Engineer: The target is a bacterial Qin prophage protein: MDQVVIFKQIFDKVRNDLNYQWFYSELKRHNVSHYIYYLATENVHIVLKNDNTVLLKGLKNIVSVKFSKDRHLIETTSNKLKSREITFQEYRRNLAKAGVFSVGYKYPRTKKILLYL

The starting antibody Fv, numbered sequentially along each chain, is: VH: QVQLQETGGGLVQPGGSMKISCVTSGFTFSKYRMSWVRQSPGKGLEWVAEILIKKREYTTYYAPSVKGRFTVSRDDSQNMVYLQMNNLRAEDTGIYYCAQIKPKTSSMDYWGQGTTVTVSS VL: DIVLTQTPLTLPVSPGQRATISCRASQSVTFIGTNWLNWYQQKPGQPPKLLVHAGSKLQSGVPARFSGSGSGTDFTLTIHPVEPEDFATYYCQQTFDLPLTFGGGTKLEIK

Folding the sequences together gives this model.
Amino acid sequence: MDQVVIFKQIFDKVRNDLNYQWFYSELKRHNVSHYIYYLATENVHIVLKNDNTVLLKGLKNIVSVKFSKDRHLIETTSNKLKSREITFQEYRRNLAKAGVFSVGYKYPRTKKILLYL
Amino acid sequence: QVQLQETGGGLVQPGGSMKISCVTSGFTFSKYRMSWVRQSPGKGLEWVAEILIKKREYTTYYAPSVKGRFTVSRDDSQNMVYLQMNNLRAEDTGIYYCAQIKPKTSSMDYWGQGTTVTVSS
Amino acid sequence: DIVLTQTPLTLPVSPGQRATISCRASQSVTFIGTNWLNWYQQKPGQPPKLLVHAGSKLQSGVPARFSGSGSGTDFTLTIHPVEPEDFATYYCQQTFDLPLTFGGGTKLEIK
């Protein structure tokens, strides 16, 4: 199975079920070093531990990112996603409205998520 | 006034099946995620399952110890949540609570009184 | 799975004293400035009762003598002064990742 197809299935599944423990274990199993998700296009830039890269191209679901730094909206929408109250697309739209351009994840044991404004 | 009451517990042999229920009142049931948590002397409190609301397509989540054997479901018209337990094991023995999950930190603000499930030869 | 380790397992205390209960997580349960850590009280024959959510926010109706603090991996529940009705078992719970997990409990006992 093509590596791009494998990663697309992993990302699509987590966006639907929000099972991030499973998601991070799959990224570890596939030797992912980090990834960056771009809100406007849904492109995902995946960097593997061997420095090879995989691009998951988003399709025609474009949203604009507002010139904003609404940290309260970032916190409230992030809490709602973490508690499984909203869908990933609602989360994406709220982050874009709050001025977030991308969401990064660097694989360490802490599973830290980085927001880029 | 929020109330939750579990029913359907009892004695069952290993490998058997059982369905337990939780009836709720005093809140808008369809707007709240629901959870099952069990308690035993050997394992303490253990989260078992969660079911989301209709807006989230009633998506379900399970603890690894029960995944594939247990099925959580809900009936919003009757304000009920269910847990179907198949292929029961001795380690499934305990008091089963249903709980209402609040939106913020996913805290479990309201719990039922529990129903006891005993898996023994 | 995130393991929560509570210390002590049993805490003898006299009414009027300060009780301090620790919960240590095997990994951080803090996400974008929010602590995904709750505290519950349980008395015999009763279900758990929520005391603290988000690490430090008191649930409505919980007396001010209860307080939660901490972040990351280290959290504390403090009871000061301890009242006779506070003798119970206390549990921490993380809701950061599935599966949701609880600490093993701390039994607060009369000295």

Analyst: Every structure and binding outcome here is computed rather than measured.

Engineer: How does HC P103->R + LC I32->A + LC F96->L affect the predicted favourability of binding?

Analyst: It drops sharply, and no reliable pose emerges. In the reference, HC P103 hydrogen-bonds through its backbone to target S83, LC I32 rests on target L115, and LC F96 lies against target K82. Any of the mutations could be responsible.

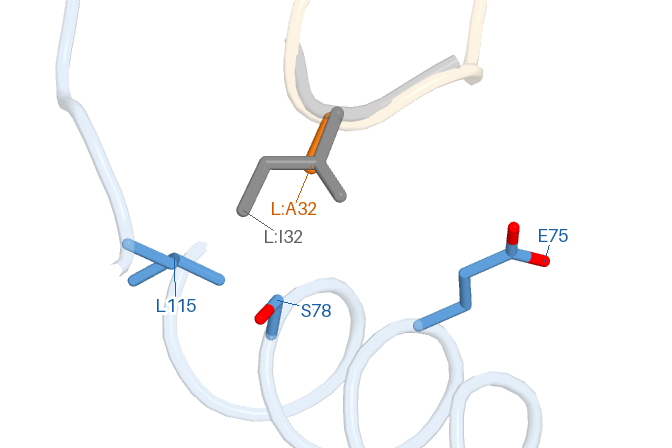
LC I32->A overlaid on the reference pose near target E75, S78 and L115, with the old side chain gray, the new orange and target residues blue. These views use one predicted model apiece and draw its polar contacts as dashes; the text follows the consensus of the predictions, so the two can differ.

Engineer: Is HC K55->H + LC T34->I + LC F96->W a stronger predicted binder?

Analyst: No, far weaker, with no dependable pose. Histidine is a poor substitute in HC K55's salt bridge to target E90, and isoleucine cannot make LC T34's hydrogen bond to target N79, but neither effect is isolated.

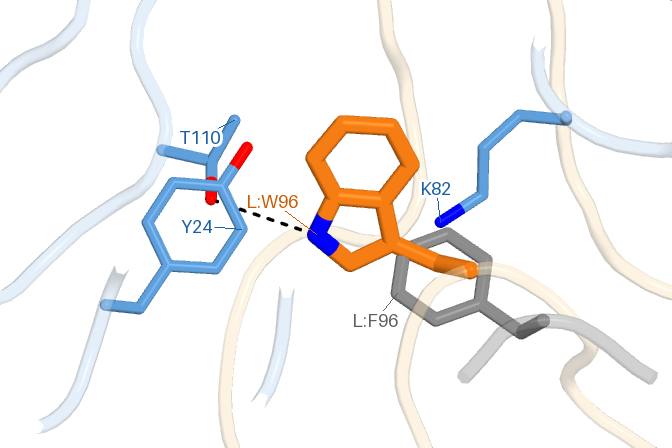
LC F96->W near target Y24, K82 and T110.

Engineer: How's modelled binding affected by HC K55->G + HC R56->Y + LC F96->Y?

Analyst: Negatively, and the pose is uncertain. CDR-H2 gives up two positive charges. One is HC R56, which hydrogen-bonds to the backbone of target R84 and I86, an arrangement tyrosine may not reproduce.

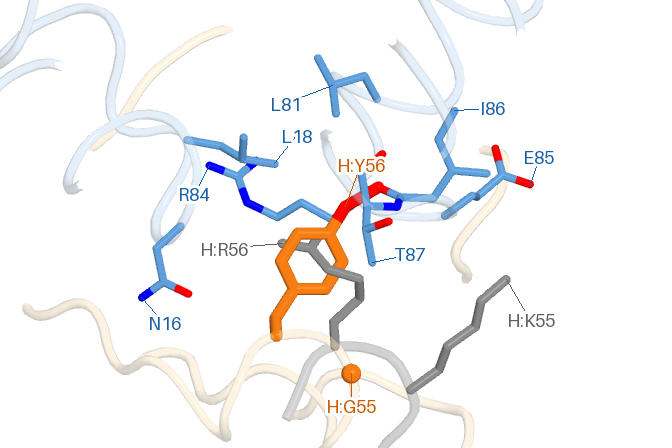
HC R56->Y and HC K55->G near target R84, E85, I86 and T87.

Engineer: HC R33->K + HC L52->R + HC K104->R: keep or toss?

Analyst: Toss; predicted binding worsens greatly, without a trustworthy pose. HC L52 lies against target R84, with HC R33 already nearby. Another positive charge there plausibly adds repulsion.

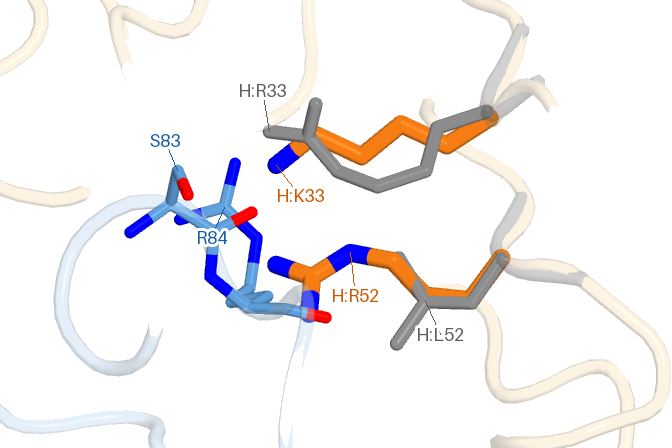
HC R33->K and HC L52->R overlaid on the reference pose near target S83 and R84.

Engineer: Is computed binding worse or better with HC L52->V + HC R56->E + LC I32->F?

Analyst: Much worse, with no settled pose. Valine shortens the side chain meeting target R84, and glutamate cannot donate HC R56's hydrogen bonds to the target backbone. The phenylalanine's share is unknown.

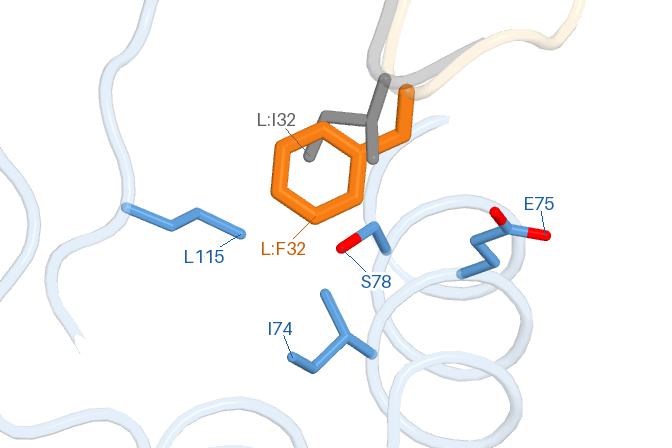
LC I32->F overlaid on the reference pose near target I74, E75, S78 and L115.

Engineer: Is LC W36->E predicted to bind more strongly than the reference?

Analyst: No, far more weakly, and no convincing pose remains. This CDR-L1 tryptophan covers target N79, K82 and S83. Glutamate might seem a match for the lysine, but the broad ring appears to matter more.

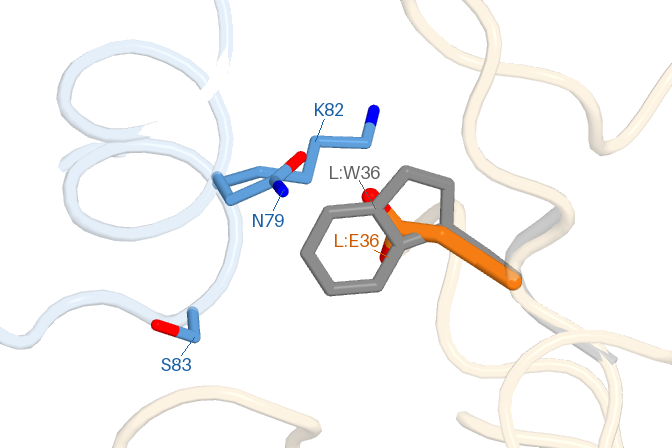
LC W36->E overlaid on the reference pose near target N79, K82 and S83.

Engineer: What does HC L52->W + HC K55->R + LC L98->K do to predicted favourability?

Analyst: It falls steeply, leaving the pose unresolved. Tryptophan may crowd target R84, and lysine puts a like charge where LC L98 grazes that arginine.

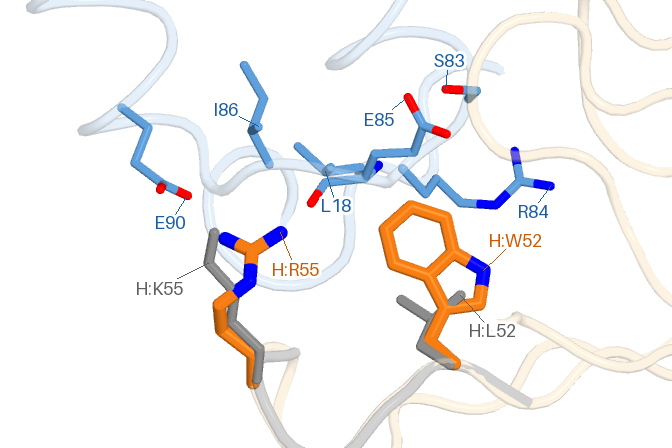
HC K55->R and HC L52->W overlaid on the reference pose near target R84, E85 and E90.

Engineer: Is HC L52->I + HC R56->Y + LC I32->L a stronger binder in the model?

Analyst: No, much weaker, again without a reliable pose. Two swaps are conservative, so suspicion falls on losing HC R56's hydrogen bonds, though altered branching against target R84 or L115 could also matter.

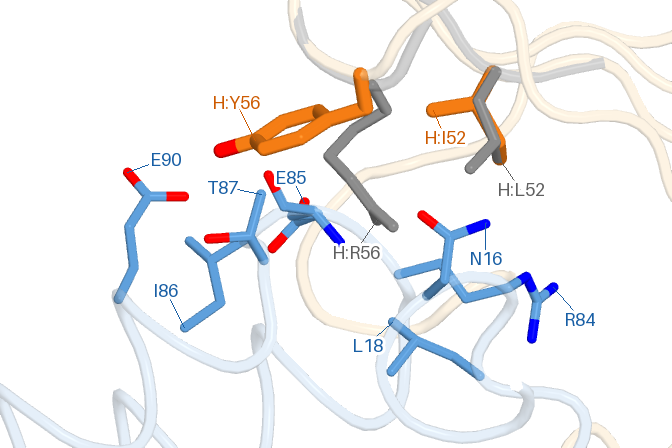
HC R56->Y and HC L52->I overlaid on the reference pose near target R84, E85, I86 and T87.

Engineer: How's predicted binding affected by LC I32->H?

Analyst: Very positively; this becomes the reference. Isoleucine touched target L115, whereas histidine sits against target E75 and S78, hydrogen-bonding to S78 and, through its backbone, to N79. A polar ring seems to suit this polar helix face. Elsewhere, HC K67 pairs with target D17, LC Q27 bonds to target Q21, and HC Y61 trades its bond to target D17 for contact with L18.

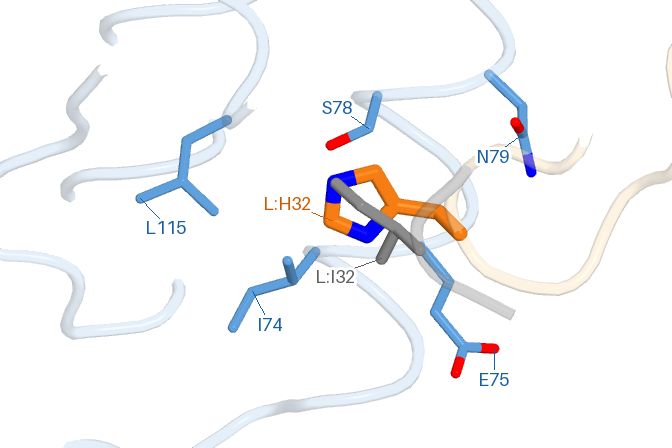
LC I32->H near target E75, S78, N79 and L115.

Engineer: Keep or toss HC P103->D + HC S106->N + LC F96->W?

Analyst: Toss; modelled binding is far worse and the pose uncertain. The two CDR-H3 residues only brush the target, but aspartate could repel target E85. Tryptophan may also fit poorly where LC F96 meets target K82.

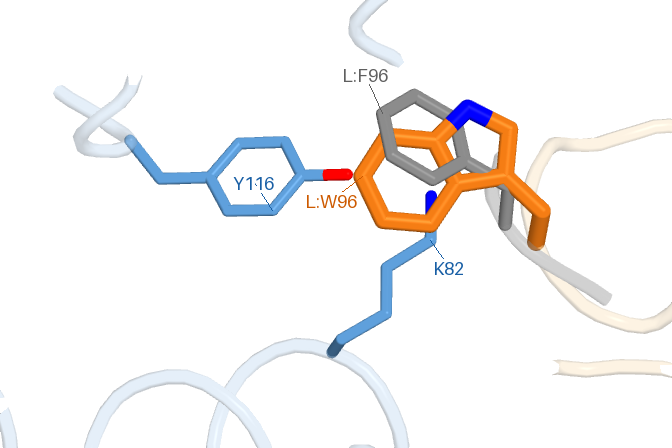
LC F96->W near target K82 and Y116.

Engineer: Is predicted binding worse or better with LC F31->A?

Analyst: Neither; it is about the same, so the reference stays. The ring lay against target S78 and K82, while alanine only skims N79 and K82. LC H32 loses its bond to target S78, and HC E50 gains packing against target R84. The ring appears dispensable.

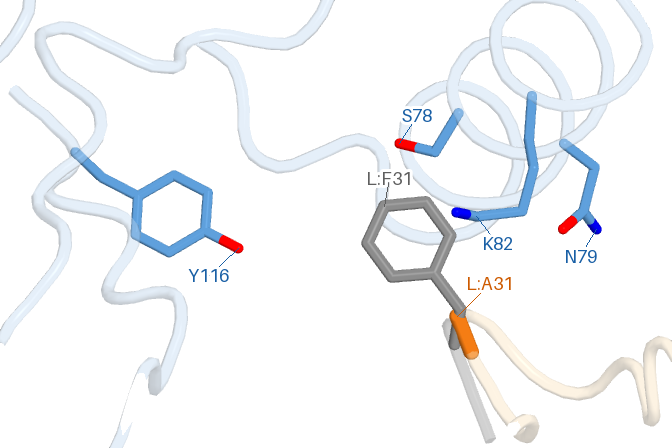
LC F31->A near target S78, N79, K82 and Y116.

Engineer: Does HC K104->A beat the reference in predicted binding?

Analyst: No, it is weaker. This CDR-H3 lysine hardly reaches target S83 and E85, and alanine even gains a backbone hydrogen bond to E85. However, contacts elsewhere with target D17, L18 and Q21 disappear, which may outweigh the gains.

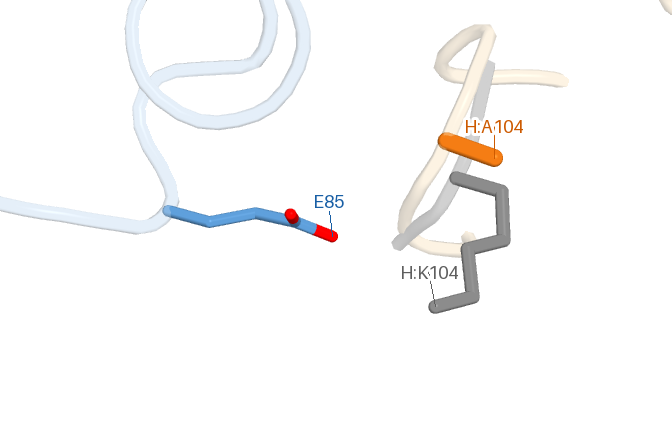
HC K104->A near target E85.

Engineer: How does computed favourability respond to LC F31->D + LC T34->V + LC Q59->H?

Analyst: It goes up, and all three are carried forward. Aspartate lies against target K82, where negative charge plausibly helps, though no salt bridge appears. Valine replaces threonine's hydrogen bond to target N79 with packing. LC H59, in CDR-L2, makes no lasting contact. The credit cannot be divided.

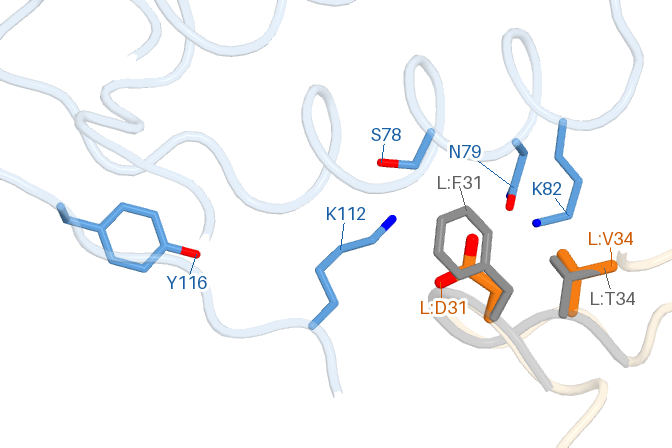
LC F31->D and LC T34->V near target S78, N79 and K82.

Engineer: Is HC R33->N + LC H32->G + LC V34->D a stronger predicted binder?

Analyst: No, weaker. Asparagine hydrogen-bonds to target R84's backbone instead of S83's, and aspartate bonds to target N79. Glycine, though, abandons histidine's hold on target E75 and S78, a likely cost given what histidine achieved alone.

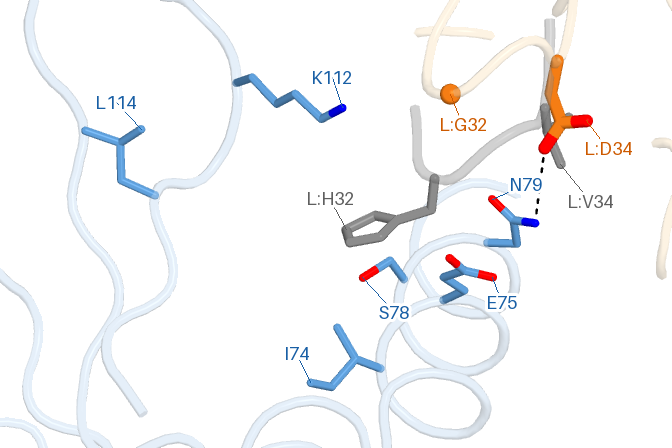
LC H32->G and LC V34->D near target E75, S78 and N79.

Engineer: How's modelled binding affected by HC L52->I + HC S106->T + LC P99->A?

Analyst: Very negatively, with no credible pose. HC S106 and LC P99 have only glancing contacts. Isoleucine may fit target R84 less well, or losing proline may loosen CDR-L3; the contacts don't settle it.

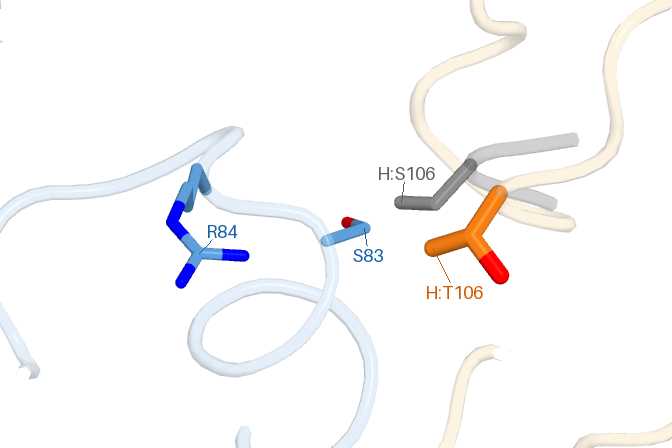
HC S106->T near target S83 and R84.

Engineer: HC R33->Y + LC S28->I + LC L100->M: keep or toss?

Analyst: Keep; predicted binding improves, making this the reference. In CDR-H1, tyrosine removes a like charge beside target R84, still lies against it, and extends hydrogen bonding from the backbone of S83 to that of R84 and E85. LC I28 makes no steady contact and LC M100 just grazes target R84, while LC D97 and L98 gain contacts with target Y20 and L18. Tyrosine is the likeliest contributor, but it is not isolated.

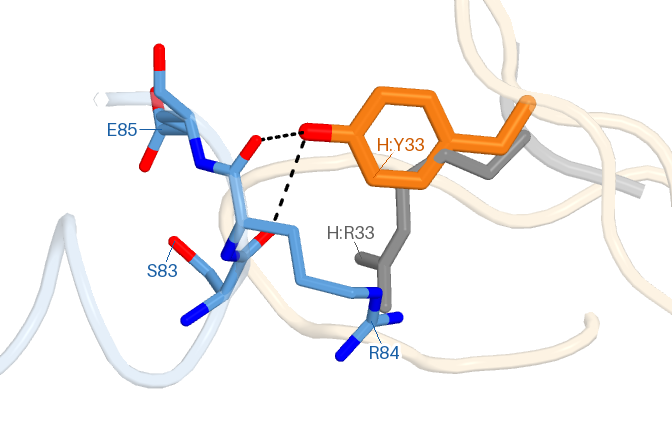
HC R33->Y near target S83, R84 and E85.

Engineer: Which design comes out best?

Analyst: That last variant, predicted to bind far better than the start, with a confidently modelled interface: VH: QVQLQETGGGLVQPGGSMKISCVTSGFTFSKYYMSWVRQSPGKGLEWVAEILIKKREYTTYYAPSVKGRFTVSRDDSQNMVYLQMNNLRAEDTGIYYCAQIKPKTSSMDYWGQGTTVTVSS VL: DIVLTQTPLTLPVSPGQRATISCRASQIVTDHGVNWLNWYQQKPGQPPKLLVHAGSKLHSGVPARFSGSGSGTDFTLTIHPVEPEDFATYYCQQTFDLPMTFGGGTKLEIK

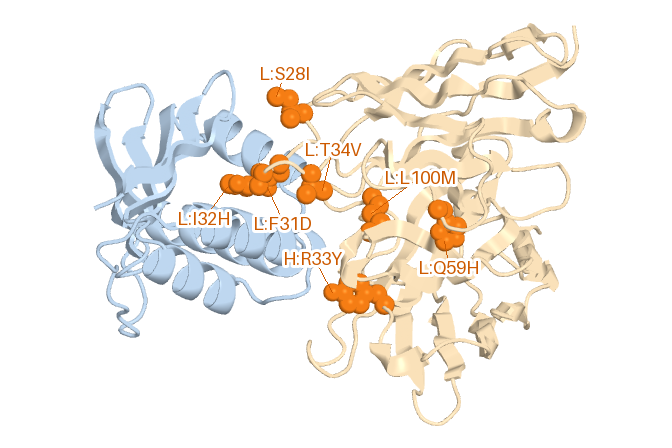
The final complex, with the target pale blue, the binder pale orange and side chains that differ from the start as orange spheres.

Engineer: What does this target want from a binder?

Analyst: Along the target helix from E75 to S83, the predictions favor a polar ring at LC H32 and a broad aromatic at LC W36, the two positions best supported by single mutations. Target K82 is held by LC F96's ring and LC D97's negative charge, while LC 31 needs no ring.

Around target R84, they favor an acidic partner at HC E50, leucine at HC 52, and side chains that hydrogen-bond to the exposed target backbone, as HC Y33 and R56 do. HC Y61 and LC Q27, D97 and L98 extend the interface across target D17 to Q21.

They disfavor glutamate at LC 36, alanine at HC 104 and probably extra positive charge near target R84. Every variant replacing HC L52, HC R56 or LC F96 also fares worse, though always alongside other mutations.